Scientist: The target is a SmpA/OmlA domain-containing lipoprotein from Xanthomonadaceae. Its site is a long, mostly hydrophobic surface of helices and strands, and our binder is a 68-residue helical minibinder.

Target sequence: MHRCIGATANAYAAPTAAQLAREMADAVAPSLPMRINQNLTMQTVVAGGNTITYTANFSYTREQMNQVLAQSGKSDAEARAMMRNAAKGGVCAQGPEGRAFVALGGRVRYLYRFVDGSLYETIEVASCD

Starting binder: MDDTIIAIVILVAAVILISRLFRITARRVLRRHNGEDSEEDDEELERFYENPEEDFEEEKRKFLEGDD

Backbone model:
């Protein structure tokens, strides 16, 4: 005769930023690479630790980008600042979900590359303060 | 719209579009962890994958009209 031993209760862990990053990346990765239009391709999404990283390629070369910015009267620093502000707004100001991820220690990273794969800009949103 | 303004708009719209994808997936994942239905989020993702250019052109339009 064997006594039935009671099971210990398992604690369910709340989601971690790393779990959320992986799950968000998994939702998108099967659809990538995805050409958005003639100027933009979303290449990869990768979860690494608490960070989800989106990589996109523009159709421009560095020289073409420099030419466009010179014609605009905007400096490269101004263009990058506009991109950084848009990223922060997109993560932090468009609903509670981005703020929740960042509050758990999550990081959202955007890598933007030229047509040859060389880096134009890296943006990271790590705080919604 | 001339080519110069369009290129800056393309840079900013790209960020906004990818941030939108981030938000949809974040909402989907958080709803699933809370035991909630994520069907609306799944449908929104599917629409995005079907015609991402339409969403990108809309974000360009909004940026040109709007916020900053």
């Amino acid at each position: 005769m064997h006594r039935c031993i009671g099971a210990t209760a398992n604690a369910y862990a709340a989601p971690t930023a790393a779990q959320l990053a992986r799950e968000m990346a998994d939702a998108v990765a099967p659809s990538l690479p995805m050409r958005i239009n003639q100027n933009l391709t979303m290449q990869t999404v990768v979860a690494g630790g608490n960070t989800i990283t989106y990589t996109a390629n523009f159709s421009y070369t560095r020289e073409q980008m420099n030419q466009v910015l010179a014609q605009s009267g905007k400096s490269d620093a101004e263009a990058r600042a506009m991109m950084r502000n848009a990223a922060k707004g997109g993560v932090c100001a468009q609903g509670p979900e981005g703020r929740a991820f960042v509050a758990l220690g999550g990081r959202v990273r955007y890598l933007y590359r030229f047509v040859d794969g060389s880096l134009y800009e890296t943006i990271e949103v790590a705080s919604c303060d | 719209m001339d080519d110069t303004i369009i290129a800056i708009v393309i840079l900013v719209a790209a960020v906004i579009l990818i941030s939108r994808l981030f938000r949809i997936t974040a909402r989907r994942v958080l709803r699933r962890h809370n035991g909630e239905d994520s069907e609306e989020d799944d449908e929104e993702l599917e629409r995005f994958y079907e015609n991402p250019e339409e969403d990108f052109e809309e974000e360009k339009r909004k940026f040109l009209e709007g916020d900053d």

Colleague: The structures and every shift in binding are computed predictions, unconfirmed by measurement. Let's use "position" for the binder and names like Y112 for target residues.

Scientist: We begin with A to D at position 14, L to F at 21, T to N at 25 and F to T at 56. The alanine touches L40 and F58, the leucine V28 and M42, the threonine M24, and the phenylalanine I36, N37 and L40. Will the target be bound less tightly?

Colleague: Yes, less tightly, by prediction. The aspartate hydrogen-bonds to N37, position 21 adds Y54 and the asparagine bonds to M24's backbone, but position 56 loses its contacts. That loss, or charge beside hydrophobic L40, may be responsible.

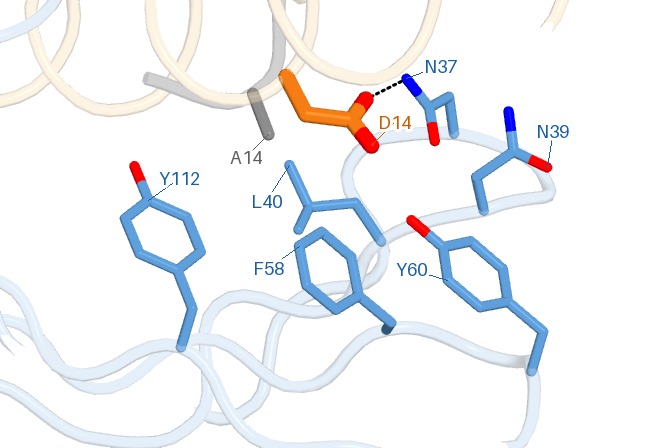
A to D at position 14, with the old side chain gray, the new orange, and target residues including N37, L40 and F58 blue. These views use one predicted model apiece and draw its polar contacts as dashes; a bond that most other predictions lack is treated as absent in the text.

Scientist: Back on the starting sequence, take A to Q at position 7, where alanine touches V68. Gain, loss or neutral?

Colleague: A predicted gain, making this the parent sequence. Glutamine keeps V68 and reaches Y60 with a hydrogen bond, probably filling space that alanine leaves empty.

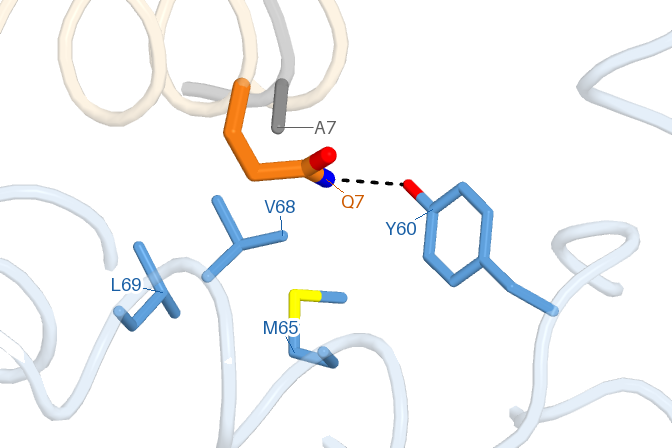
A to Q at position 7, near Y60 and V68.

Scientist: Does F to E at position 22 improve binding, or is it a liability? The ring sits among M24, I52, Y54, V91, G98, F101 and V108.

Colleague: It's a large predicted liability. Glutamate retains only M24, Y54 and V108. It likely underfills this hydrophobic pocket and buries a charge that would prefer water.

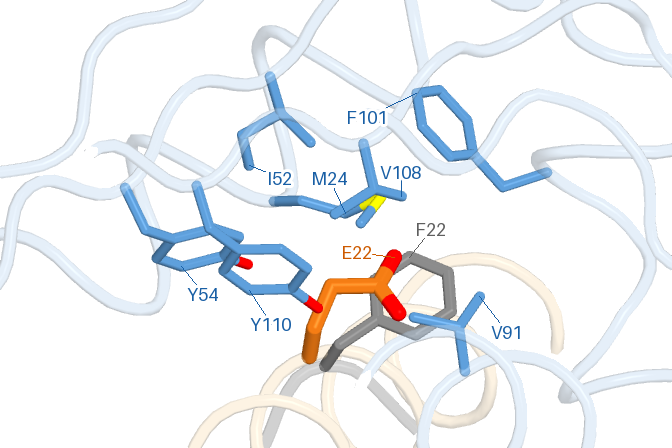
F to E at position 22, amid I52, Y54, V91 and F101.

Scientist: Consider T to M at position 4 and T to L at 25. The first threonine bonds to V68's backbone; the second touches M24. Is binding looser?

Colleague: Yes, it's modelled as looser. Methionine lies against Q71 and S72, while leucine adds V28 and Y54 and position 21 loses V28. Extra bulk may disturb the fit at either place.

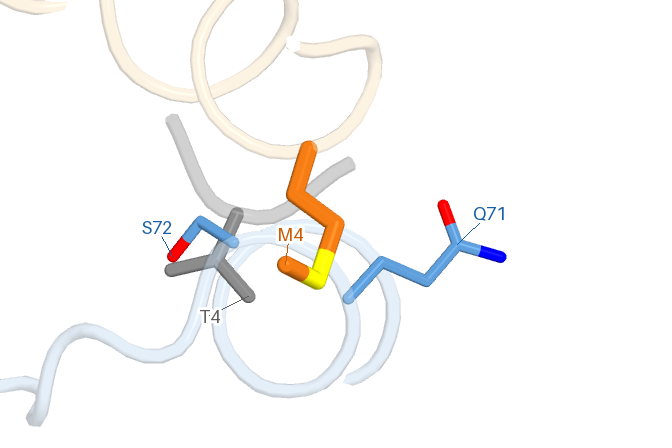
T to M at position 4, beside Q71 and S72, with the old binder overlaid on the new pose.

Scientist: Valine at position 29 touches L20, E23 and M24. Label V to A there as gain, loss or neutral.

Colleague: Neutral, as computed, so the parent sequence stays. Alanine keeps only E23, which also forms a salt bridge with the arginine at position 32, perhaps compensating.

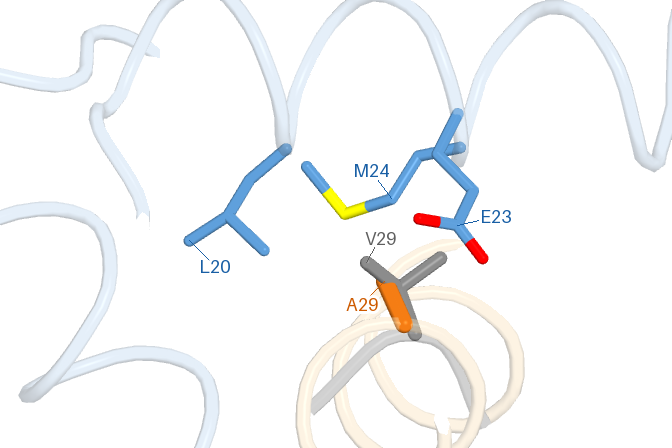
V to A at position 29, near L20, E23 and M24.

Scientist: Do L to M at position 30 and P to Y at 52 help or hurt? Leucine contacts L20 and E97; proline contacts M34 and I36.

Colleague: Neither, the prediction says. Methionine adds A100 and F101, and tyrosine bonds to R35's backbone. Hydrogen bonds to Y60 and Y112 disappear elsewhere, possibly offsetting that.

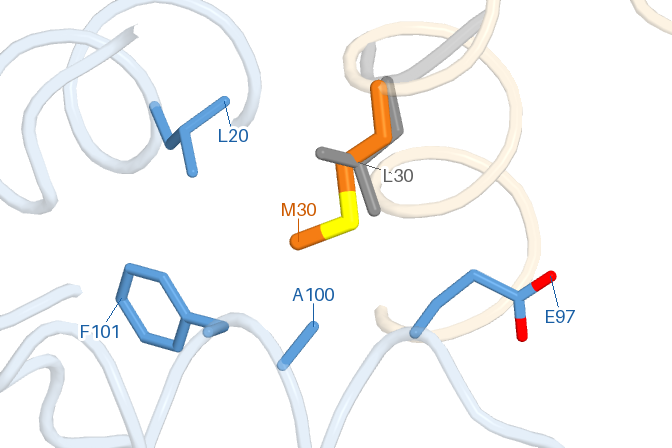
L to M at position 30, with L20, E97, A100 and F101.

Scientist: Take T to F at position 4, Q to P at 7, Y to L at 49 and E to D at 53. The old residues respectively bond to V68's backbone, bond to Y60, touch S31 and M34, and pair backbones with I36. Is the target held less tightly?

Colleague: No, about equally tightly in the model. Those three bonds go and phenylalanine only grazes V68, but proline meets M65 and V68, leucine keeps both partners and aspartate touches N37. Packing may substitute for the hydrogen bonds.

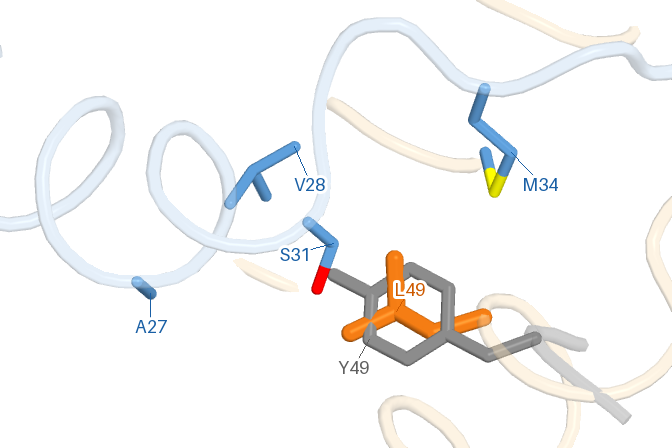
Y to L at position 49, beside S31 and M34.

Scientist: How would you label T to G at position 4 with A to S at 14? Threonine bonds to V68's backbone; alanine touches L40, F58 and Y112, and its backbone bonds to Y112.

Colleague: A computed gain, and both changes enter the parent sequence. Serine hydrogen-bonds to Y112, while glycine just brushes V68, L69 and S72. A small hydroxyl plausibly suits that tyrosine, though either change could carry the benefit.

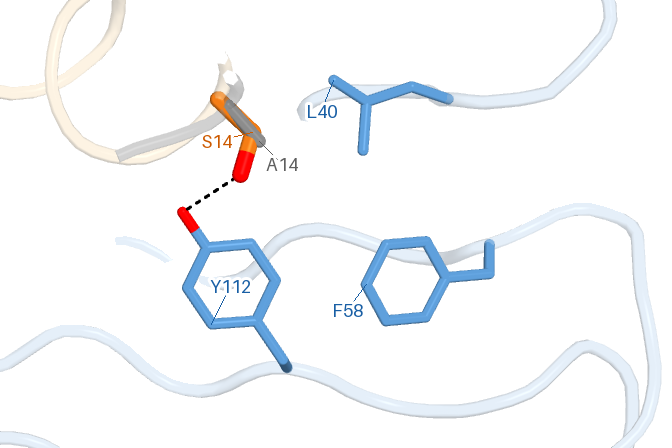
A to S at position 14, with L40, F58 and Y112.

Scientist: Is I to L at position 8 an improvement or a liability? Isoleucine rests against L69, K74, A79 and M82.

Colleague: A predicted liability. Leucine keeps all but L69. The two are the same size, so branching probably matters here.

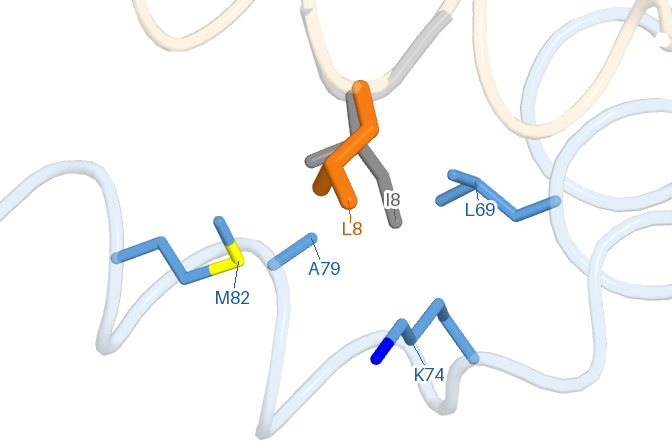
I to L at position 8, among L69, K74, A79 and M82.

Scientist: Now D to N at position 2, V to I at 12, V to A at 15 and Y to L at 49. Aspartate touches S72, the first valine M82, the second M83, A86, A87, Y110 and Y112, and tyrosine A27 and S31. Will binding weaken?

Colleague: No, it's expected to hold about level. Asparagine bonds to Q71's backbone, isoleucine keeps M82 and leucine meets S31 and M34. Alanine packs less but keeps its backbone bond to Y112, so gains and losses may cancel.

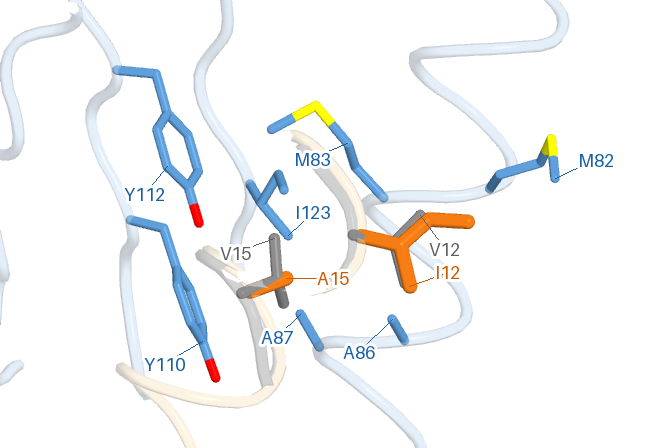
V to A at position 15 and V to I at 12, near M82, A86 and Y112.

Scientist: This design has D to S at position 2, G to T at 4, V to F at 12 and F to N at 56. Aspartate touches S72, glycine skims V68, valine meets M82, and phenylalanine covers I36, N37 and L40. Gain, loss or neutral?

Colleague: A large predicted loss. Threonine bonds to Q71 and the new ring keeps M82, but positions 2 and 56 disengage, and position 8 slips off L69 and K74. Uncovering I36 and L40 may contribute, though nothing isolates it.

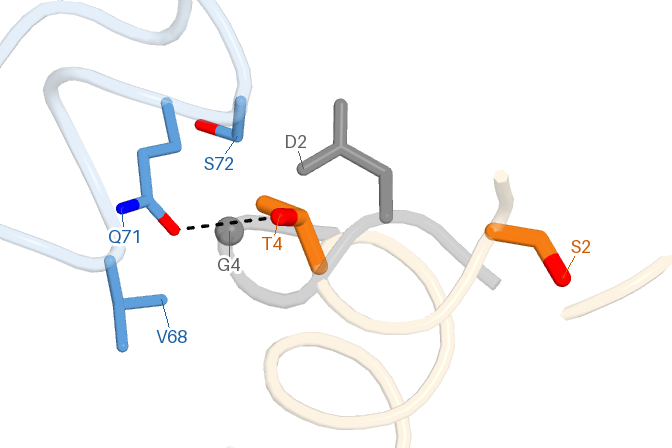
G to T at position 4 and D to S at 2, near V68, Q71 and S72.

Scientist: What about I to L at position 18, R to Y at 23, E to G at 53 and F to L at 63? Isoleucine contacts M42, Y54 and Y110, arginine Q94, glutamate I36 and N37, and phenylalanine M82. Improvement or liability?

Colleague: Neither; it's modelled as neutral. Position 18 trades Y54 for Y112 and tyrosine bonds to E97, while positions 53 and 63 largely let go. These effects may balance.

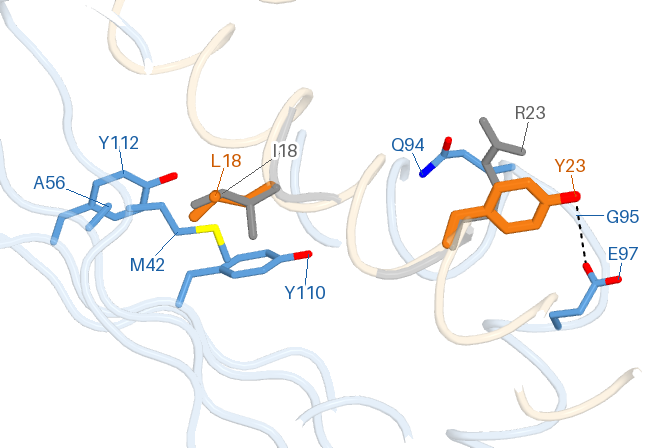
I to L at position 18 and R to Y at 23, with M42, Q94, E97 and Y110.

Scientist: Tyrosine at position 49 bonds to A27's backbone and touches S31. Does Y to L alone loosen binding?

Colleague: No, predicted binding is about equally tight. Leucine lies against S31 and M34, suggesting the hydrogen bond is dispensable.

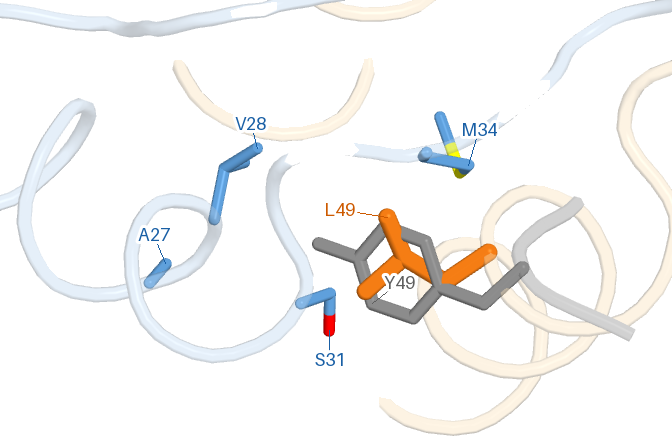
Y to L at position 49, with A27, S31 and M34.

Scientist: Label G to P at position 4 with I to W at 8. Glycine lightly contacts V68, L69 and S72; isoleucine meets L69, K74, A79 and M82.

Colleague: A large computed loss. Proline makes no lasting contact, and tryptophan keeps only K74 and M82. The ring may fit poorly, and proline may alter the helix's start.

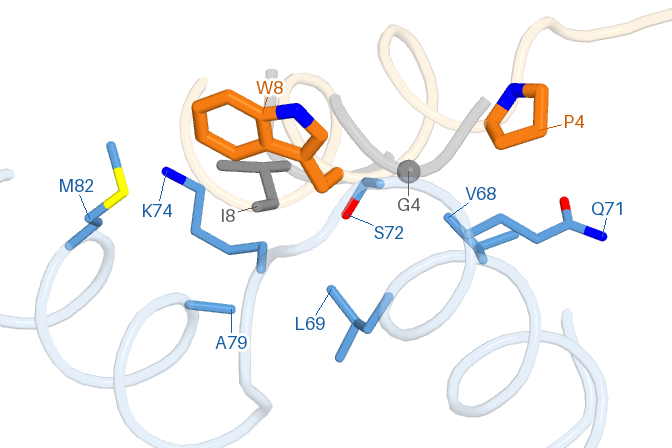
I to W at position 8 and G to P at 4, near L69, K74 and M82.

Scientist: Does L to N at position 30, where leucine touches L20 and E97, help or hurt?

Colleague: Neither, by prediction. Asparagine keeps only E97, so the hydrophobic contact with L20 seems to matter little.

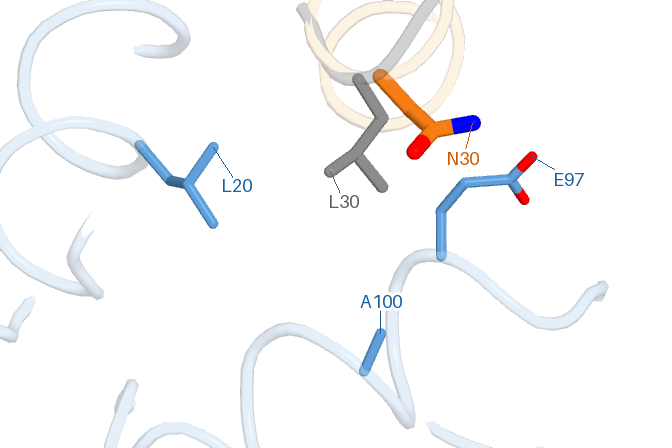
L to N at position 30, beside L20, E97 and A100.

Scientist: Consider D to N at position 2, S to F at 14, T to M at 25 and H to M at 33. Aspartate touches S72, serine L40 and Y112, threonine M24, and histidine P15, Q19 and E23. Will the target be bound less tightly?

Colleague: Yes, far less tightly in the model. Asparagine bonds to Q71's backbone, phenylalanine adds M42 and A56, and position 25 gains partners, while position 33 keeps only P15. Side-chain bonds to Y112 and E23 vanish, and crowding may add to the cost.

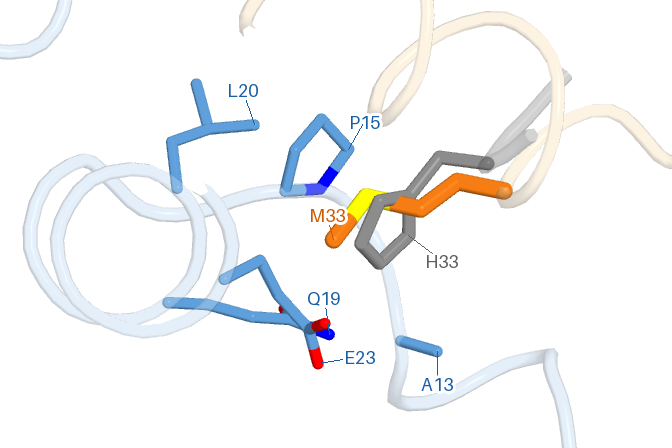
H to M at position 33, near P15, Q19 and E23.

Scientist: And S to F at position 14 alone, replacing the serine that bonds to Y112: gain, loss or neutral?

Colleague: A large predicted loss, so this change could explain the previous design too. The ring reaches I36, L40, M42, A56 and Y112, but position 18 loses M42. It probably wedges into a space suited to something small.

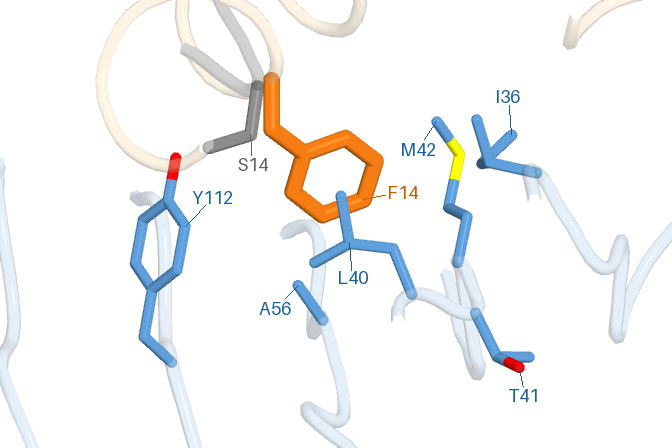
S to F at position 14, among L40, M42, A56 and Y112.

Scientist: Take D to V at position 2, S to F at 14, S to N at 19 and F to R at 22. Aspartate touches S72, the serines bond to Y112 and Y110 respectively, and phenylalanine fills the pocket around Y54 and F101. Improvement or liability?

Colleague: A severe liability, as computed. Valine hardly reaches Q71, and both serine bonds go. Arginine bonds to G90's backbone but abandons much of the pocket. The ring at position 14 could suffice, and buried charge likely hurts too.

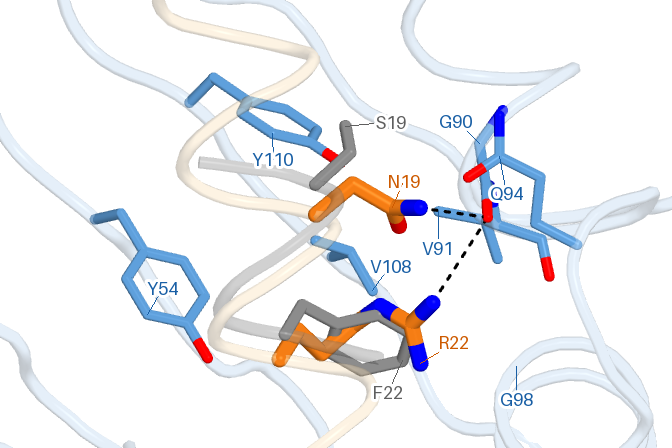
F to R at position 22 and S to N at 19, with Y54, G90 and Y110.

Scientist: Now D to N at position 2, I to M at 10, V to A at 29 and F to Y at 63. Aspartate touches S72, isoleucine nothing consistently, valine L20, E23 and M24, and phenylalanine M82. Is binding less tight?

Colleague: No, it's predicted to be tighter, and all four changes are kept. Asparagine bonds to Q71's backbone, methionine finds no regular partner, alanine keeps E23 and tyrosine grazes M82. Position 23 also bonds to G90's backbone, but the contacts don't clearly explain the gain.

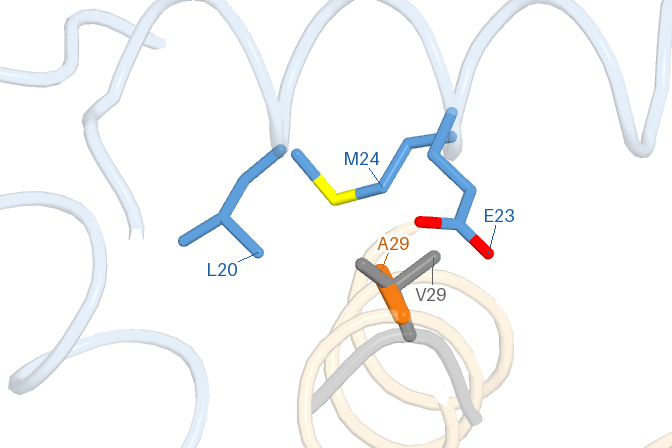
V to A at position 29, beside L20, E23 and M24.

Scientist: Which design is best overall?

Colleague: That one, predicted to bind far better than the start. It carries asparagine at position 2, glycine at 4, glutamine at 7, methionine at 10, serine at 14, alanine at 29 and tyrosine at 63.

Its sequence: MNDGIIQIVMLVASVILISRLFRITARRALRRHNGEDSEEDDEELERFYENPEEDFEEEKRKYLEGDD

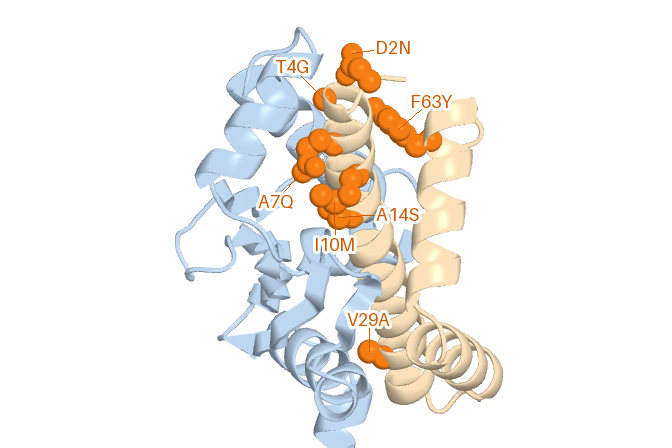
The final complex, with the target pale blue, the binder pale orange and side chains differing from the start as orange spheres.

Scientist: So what does this target want from a binder?

Colleague: The predictions favor a long helix with closely fitted hydrophobic side chains: phenylalanine at position 22 in the pocket around Y54 and F101, and isoleucine at 8 between L69 and M82. They favor a small residue at position 14, with serine able to bond to Y112, and glutamine over alanine at 7. Phenylalanine at position 56, on the third helix, looks worth keeping, though it changes only alongside others. Positions 29, 30 and 49 are tolerant. The predictions argue against charge at position 22, a large ring at 14 and reshaping position 8.